# Engineering a minibinder against RsfS

The target was the ribosomal silencing factor RsfS from Desulfonatronospira.

Target sequence: MTQSRKKSPSPMEQKLHHLAGALHEKKATDLYALDVTVYCSAFEGLILATAQSERHARSLADHLLEVAHGQNWDYLGMEGYQQAGWILLDFNDILVHIFQEEHRSFYNLEGFWNRGLSIALDLPENDHA

Starting binder sequence: SDEMRKQLYIYIQFYQRNAVKTIEEMIDVIENGDGGNAEEKLAKLADKLRKFLDKIPALKGML

The two are predicted to dock like this:
Amino acid sequence: MTQSRKKSPSPMEQKLHHLAGALHEKKATDLYALDVTVYCSAFEGLILATAQSERHARSLADHLLEVAHGQNWDYLGMEGYQQAGWILLDFNDILVHIFQEEHRSFYNLEGFWNRGLSIALDLPENDHA
Amino acid sequence: SDEMRKQLYIYIQFYQRNAVKTIEEMIDVIENGDGGNAEEKLAKLADKLRKFLDKIPALKGML
Repeated sequence: MTQSRKKSPSPMEQKLHHLAGALHEKKATDLYALDVTVYCSAFEGLILATAQSERHARSLADHLLEVAHGQNWDYLGMEGYQQAGWILLDFNDILVHIFQEEHRSFYNLEGFWNRGLSIALDLPENDHA
Repeated sequence: SDEMRKQLYIYIQFYQRNAVKTIEEMIDVIENGDGGNAEEKLAKLADKLRKFLDKIPALKGML
């Protein structure tokens, strides 16, 4: 008897989906996720997200810190919180980037990491789309 | 490309700055800790420091 079987997400992918879902719930846009383990040993996954304002970017970062604390995930550091044009959060195996729109294209991160394997994000639809 | 190398240097500098910040936190625990849980705090900070210091060579290898 042969069954079609869904692949279980790895622990890193489960954590990444949780973080991306949290960003989505708080209305981050342009969410993009990559597995970079083929190229990089410093971290395994990347999440890119866009915020609409400085205040929104800081709110997204604060929410992720609360989520990581509640899940007992490692949180190793954060930069750019004050200016909020580009906030970088390190959860050890996952690095999260929160950009304001005008800063996203400046840092061609999607181009730099384009050799990574895209991770599909299964996010609920936004009500106002 | 020159922009991609700039992005790698941003990550390297991020980890360097956070390593220094972690060392400063360890000094603060030593100077201002009450001794009751200072050993546990220092062990956690040392583990964090090691993680930052391991990441730096990994990123430099991508340059």

All structures and changes in binding described here came from computation, not measurement.

## Helix 1 and the target's hydrophobic surface

In round 1, the binder edit Y11→L was predicted to be deleterious. Y11, on helix 1, had rested against the target's F43, L88, L95 and H97 and formed a hydrogen bond with H97. Leucine kept the nonpolar partners but lost the histidine entirely, suggesting that the site rewarded tyrosine's reach and hydroxyl as well as its hydrophobicity. The starting design remained the incumbent, the best design so far and the basis for the next edit.

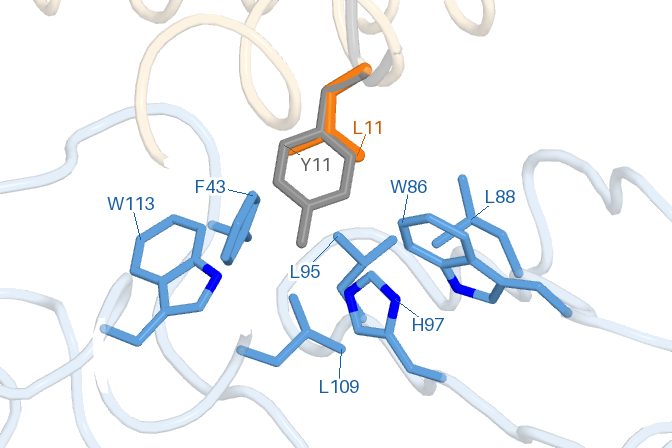
Y11→L, with the old side chain in gray, the new one in orange and target residues, including F43, L88, L95 and H97, in blue. In every panel, a dashed line is a polar contact in that particular model; the text goes by what most predictions agree on, which may be fewer bonds.

Round 2 tried Y11→V, which was expected to reduce affinity sharply. The binder could no longer be placed reliably on the target, so there were no new contacts to compare. Valine is short, branches at its β carbon and suits helices poorly, and it probably left much of tyrosine's space empty.

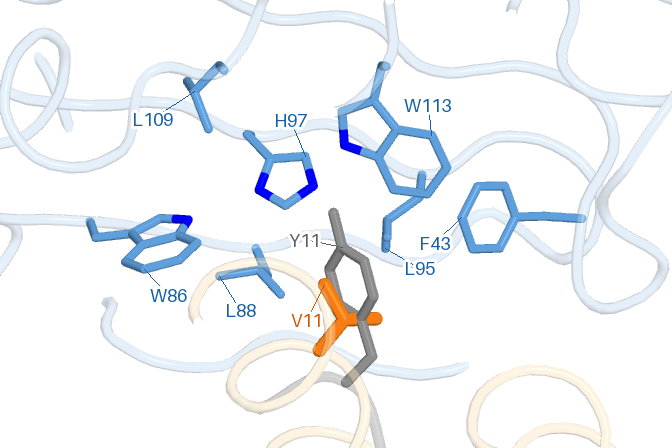
Y11→V among target residues F43, L88, L95 and H97.

The edit Q7→Y, a helical turn away, was predicted to be neutral in round 3. Glutamine had touched the target's L109, whereas tyrosine also reached Y107 and F112. Elsewhere, binder Y15 lost its hydrogen bond to target D90. Gain and loss may have offset each other, and the edit was not kept.

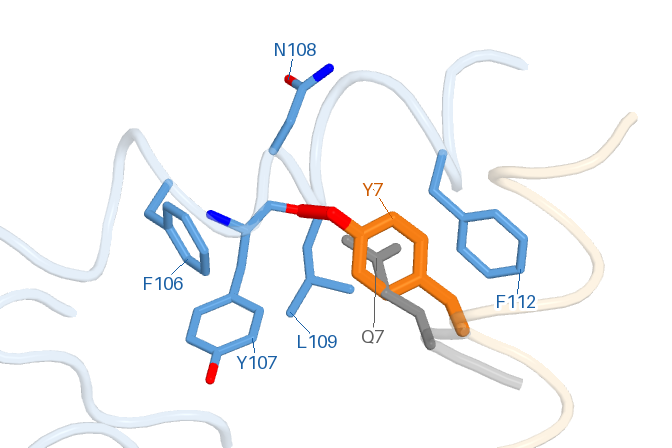
Q7→Y beside target residues Y107, L109 and F112.

In round 4, M4→F was predicted to be advantageous. Near the start of helix 1, methionine had lain against the target's G111 and F112, while phenylalanine contacted only F112. Binder K55 gained a hydrogen bond to target N92, although binder F14 lost contact with target G77 and M78, and binder Y15 lost its bond to target D90. A rigid aromatic ring may have suited F112 better than a flexible chain did, but these mixed changes left the cause uncertain. The F4 design became the incumbent.

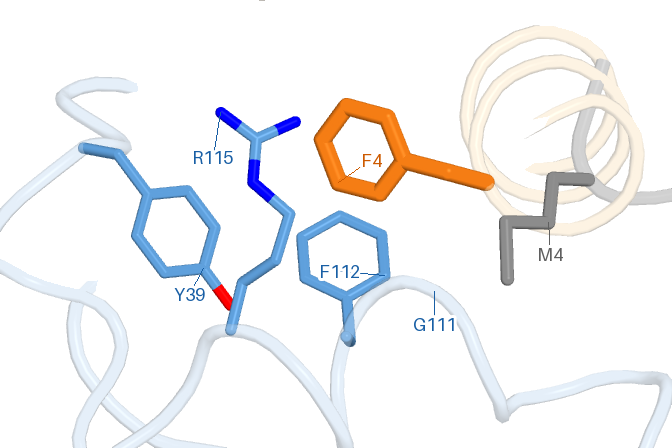
M4→F with target residues Y39, G111, F112 and R115.

Round 5 repeated Y11→L on this new background, where it was predicted to be damaging. Leucine again retained the target's F43, L88 and L95 and gave up H97. Binder Y15 recovered its hydrogen bond to target D90, while binder Q7 parted from target L109. The recovered bond was apparently no substitute for tyrosine's interactions.

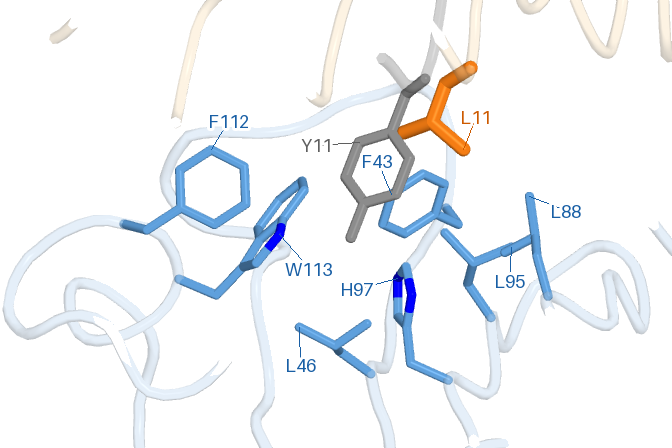
Y11→L in the F4 design, near target residues F43, L88, L95 and H97.

For Y11→D, in round 6, the predicted effect was strongly deleterious. Where tyrosine had bonded to target H97, aspartate yielded no dependable model of the complex. Burying a short, charged side chain among the target's F43, L88 and L95 would strip it of water while filling little of the site, a likely reason for the result.

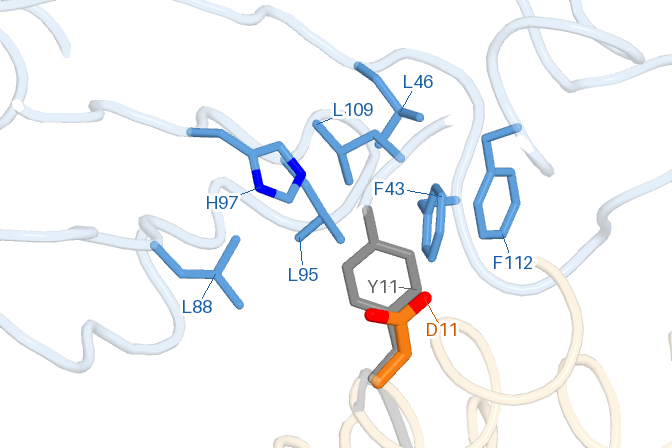
Y11→D, laid onto the earlier design's pose, with target residues F43, L88, L95 and H97.

Round 7 introduced Y11→E, which was also expected to reduce affinity greatly. The binder's position was again too uncertain for contacts to be assigned. Glutamate reaches farther than aspartate and can accept hydrogen bonds, but it presumably brought the same unwelcome charge into tyrosine's largely nonpolar surroundings. The incumbent kept Y11.

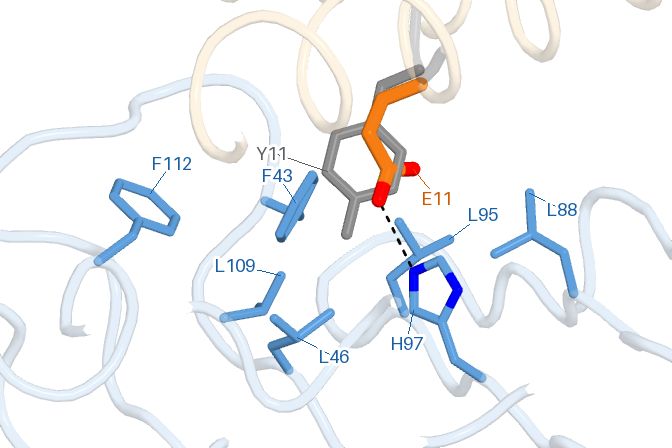
Y11→E with target residues F43, L46, L88, L95 and H97.

## The faces of helix 2 and the middle of helix 1

In round 8, D47→R on helix 2 was expected to enhance affinity. Neither aspartate nor arginine made a persistent contact with the target, so the contacts did not explain the gain. Reversing the charge might have altered long-range electrostatics or the stability of the binder itself. R47 joined F4 in the incumbent.

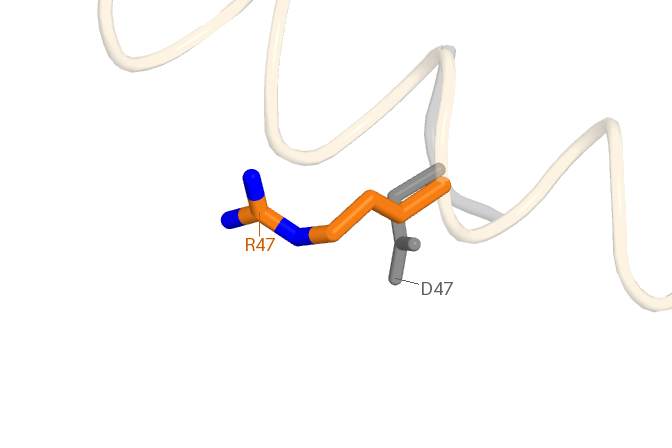
D47→R on the binder, with no target residue near enough to be drawn.

Round 9 returned to Q7→Y, and the edit was now predicted to be deleterious. In this incumbent, glutamine touched the target's L109 and F112. Tyrosine kept both and added W86, so no lost contact accounted for the result. The ring had been tolerated in round 3, before F4 and R47 were present, when it met target Y107 instead of W86. It may have fitted less comfortably in the altered background, and Q7 was retained.

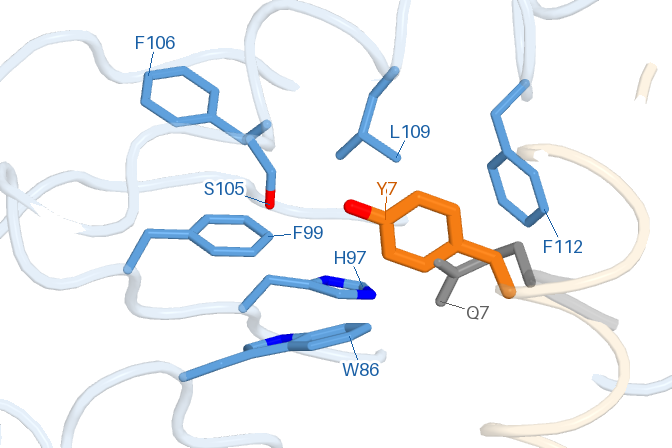
Q7→Y near target residues W86, H97, L109 and F112.

When Y11→L was applied in round 10, it was predicted to be severely damaging. By then, tyrosine's partners on the target included F112 and W113 along with F43, L88, L95 and H97. Leucine held only F43, L88 and L95. Binder Y15 regained its bond to target D90, but binder K55 lost a hydrogen bond to target N92. The penalty may have been larger than before because a more fully engaged tyrosine had more to lose.

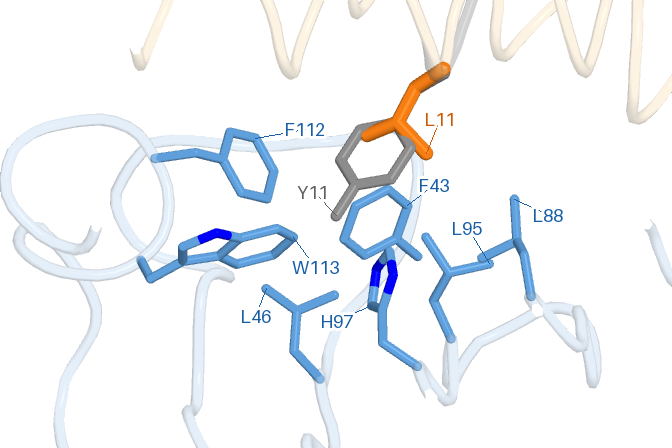
Y11→L in the design carrying F4 and R47, with target residues F43, L88, L95, H97, F112 and W113.

Round 11 made the edit P57→E, which was predicted to be tolerated, with no clear gain. Neither residue at this helix 2 position stayed in touch with the target, although binder R17 settled against target E79. Replacing proline often helps a helix, but no such benefit was evident here, and the incumbent stood.

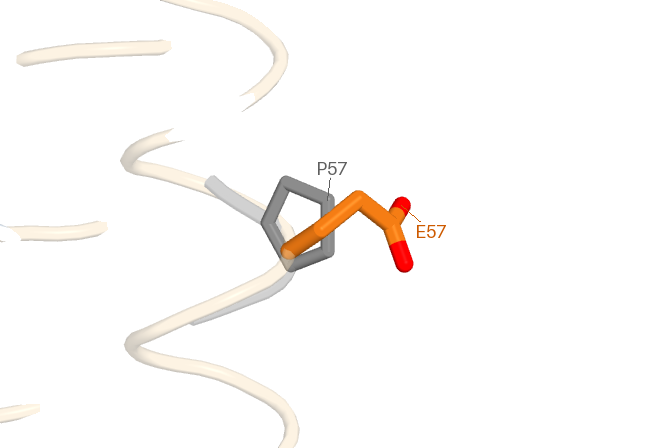
P57→E on the binder, with no target residue within drawing range.

In round 12, F52→L was predicted to be beneficial. Both side chains leaned from helix 2 onto the target's L76, and the changes in contact appeared on helix 1. There, binder Y15 came to rest against target D90 and hydrogen-bonded to it, while binder R17 gained close contact with target E79. The smaller leucine may have let the helices seat better while still covering L76. It was carried forward with F4 and R47.

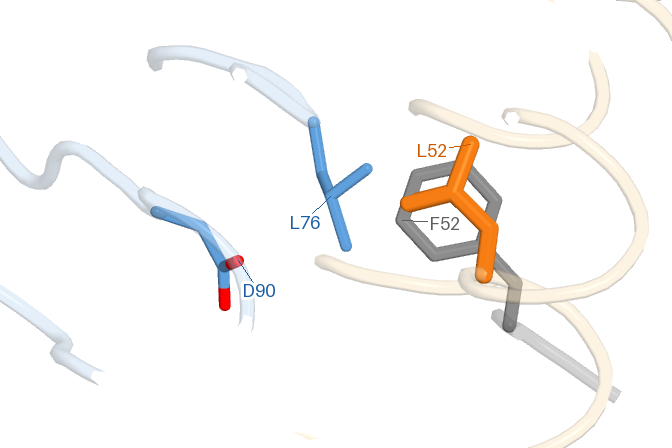
F52→L beside target residues L76 and D90.

## Around the target's F112, loops and strand edge

The round 13 edit, L8→H, was expected to reduce affinity. Histidine preserved leucine's contact with target F112, but binder F4, a turn away on helix 1, lost the target's Y39 and R115, which it had reached in the incumbent. A polar ring probably suited this hydrophobic patch less well and may have displaced its neighbor. L8 stayed.

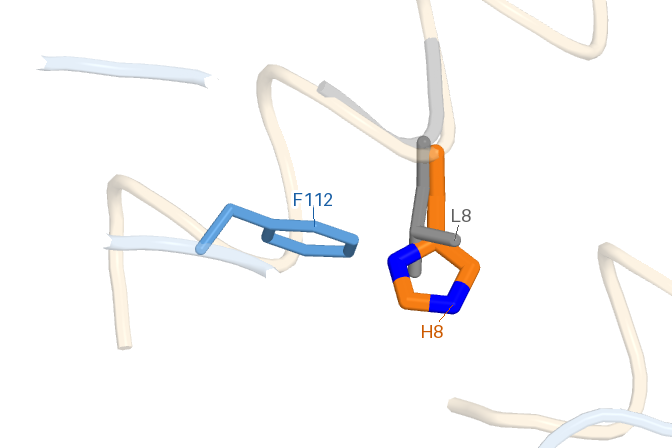
L8→H next to target residue F112.

Round 14 tested L59→Y, near the end of helix 2, and the change was predicted to be damaging. Leucine had touched the target's A42, and tyrosine extended to F43 as well. Binder K55 also gained contact with target N92. However, binder Y11 lost target F43, and binder F4 lost target Y39 and R115. The new ring seemed to compete with Y11 for the same surface, and it was not adopted.

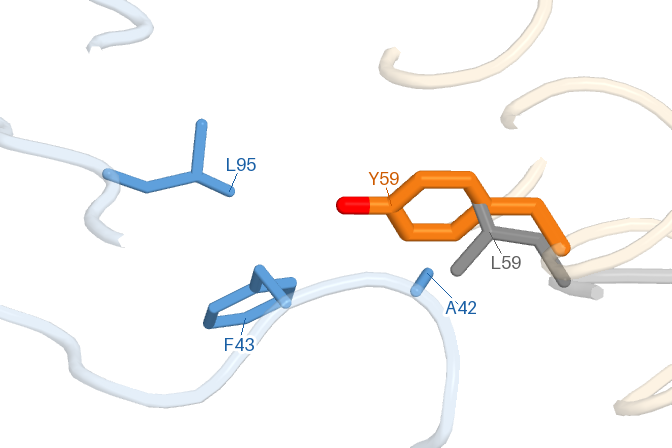
L59→Y with target residues A42, F43 and L95.

In round 15, Y15→R on helix 1 was predicted to be highly deleterious. Tyrosine had lain against target D90 and hydrogen-bonded to it. Arginine instead formed a salt bridge with D90 and a hydrogen bond to the backbone of target N92, while binder K55 lost its bonds to both the backbone and the side chain of N92. Binder F14 gained target L89, and binder F4 lost target R115. Arginine may have pushed the like-charged K55 out of place, at a cost the salt bridge could not repay. The incumbent retained Y15.

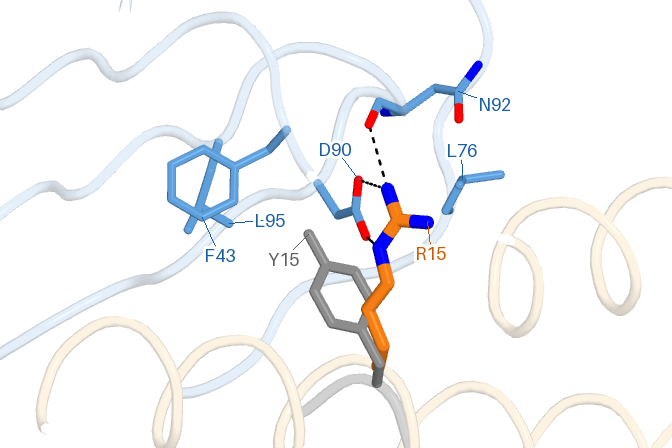
Y15→R among target residues F43, L76, D90, N92 and L95.

With A58→Q in round 16, affinity was expected to stay about the same. Alanine, on helix 2, had touched the target's A42. Glutamine added the adjacent S41, and binder K55 drew closer to target N92. This loop apparently had room for a longer polar side chain without rewarding it, so A58 remained.

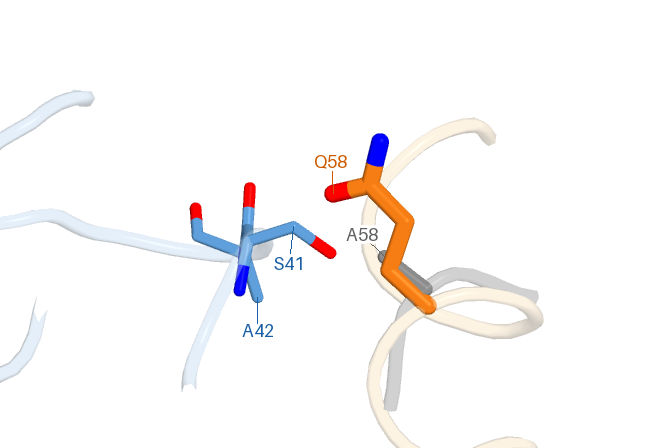
A58→Q beside target residues S41 and A42.

Round 17 examined N18→H on helix 1, which was predicted to be neutral. Asparagine had only grazed the target's strand from L76 to E79. Histidine sat against G77 and hydrogen-bonded to the M78 backbone and to E79. Such bonds may merely have replaced bonds to water, and the edit was not carried forward.

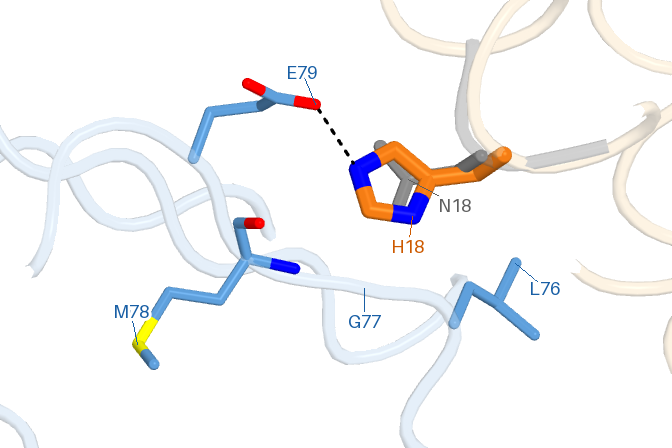
N18→H along target residues L76, G77, M78 and E79.

## The interface as a whole

The best design was the incumbent from round 12, which combined M4→F, D47→R and F52→L. Its interface was modelled with confidence, and it was predicted to bind far better than the starting design.

Final binder sequence: SDEFRKQLYIYIQFYQRNAVKTIEEMIDVIENGDGGNAEEKLAKLARKLRKLLDKIPALKGML

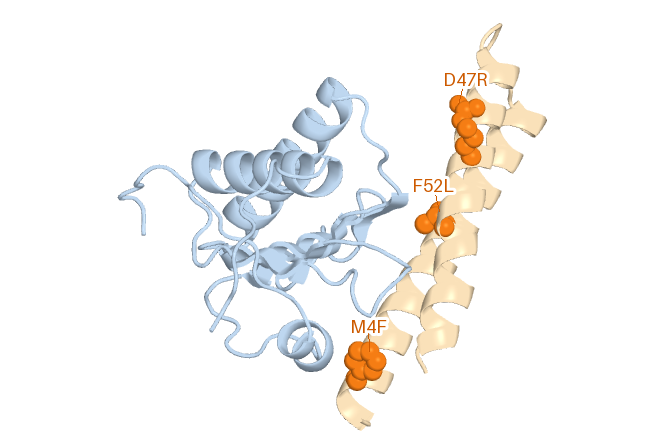
The final complex, with the target in pale blue, the binder in pale orange and the side chains from M4→F, D47→R and F52→L as orange spheres.

The predictions favored a binder anchored by tyrosine at position 11, with its ring against the target's F43, L88, L95 and F112 and its hydroxyl bonded to H97. Around target F112, they preferred phenylalanine at binder position 4, leucine at 8 and glutamine at 7. Binder I10 covered target W86, and binder F14 spanned target G77 to E79, L88 and D90, although neither position was varied. On helix 2, leucine was preferred to an aromatic residue both at 52, against target L76, and at 59, against target A42. Arginine was favored over aspartate at 47 despite having no lasting target contact.

Polar links bordered this hydrophobic center. Binder Y15 bonded to target D90, and binder K55 to target A42 and N92, while binder R17 and K51 formed salt bridges with target E79 and D74, respectively. The predictions weighed against smaller aliphatic or acidic residues at binder position 11, histidine at 8, arginine at 15, and tyrosine at 59 or, with F4 and R47 present, at 7. Extra contacts from positions 18 and 58 brought no clear predicted benefit, and those from positions 15 and 59 came at the expense of interactions the binder already had.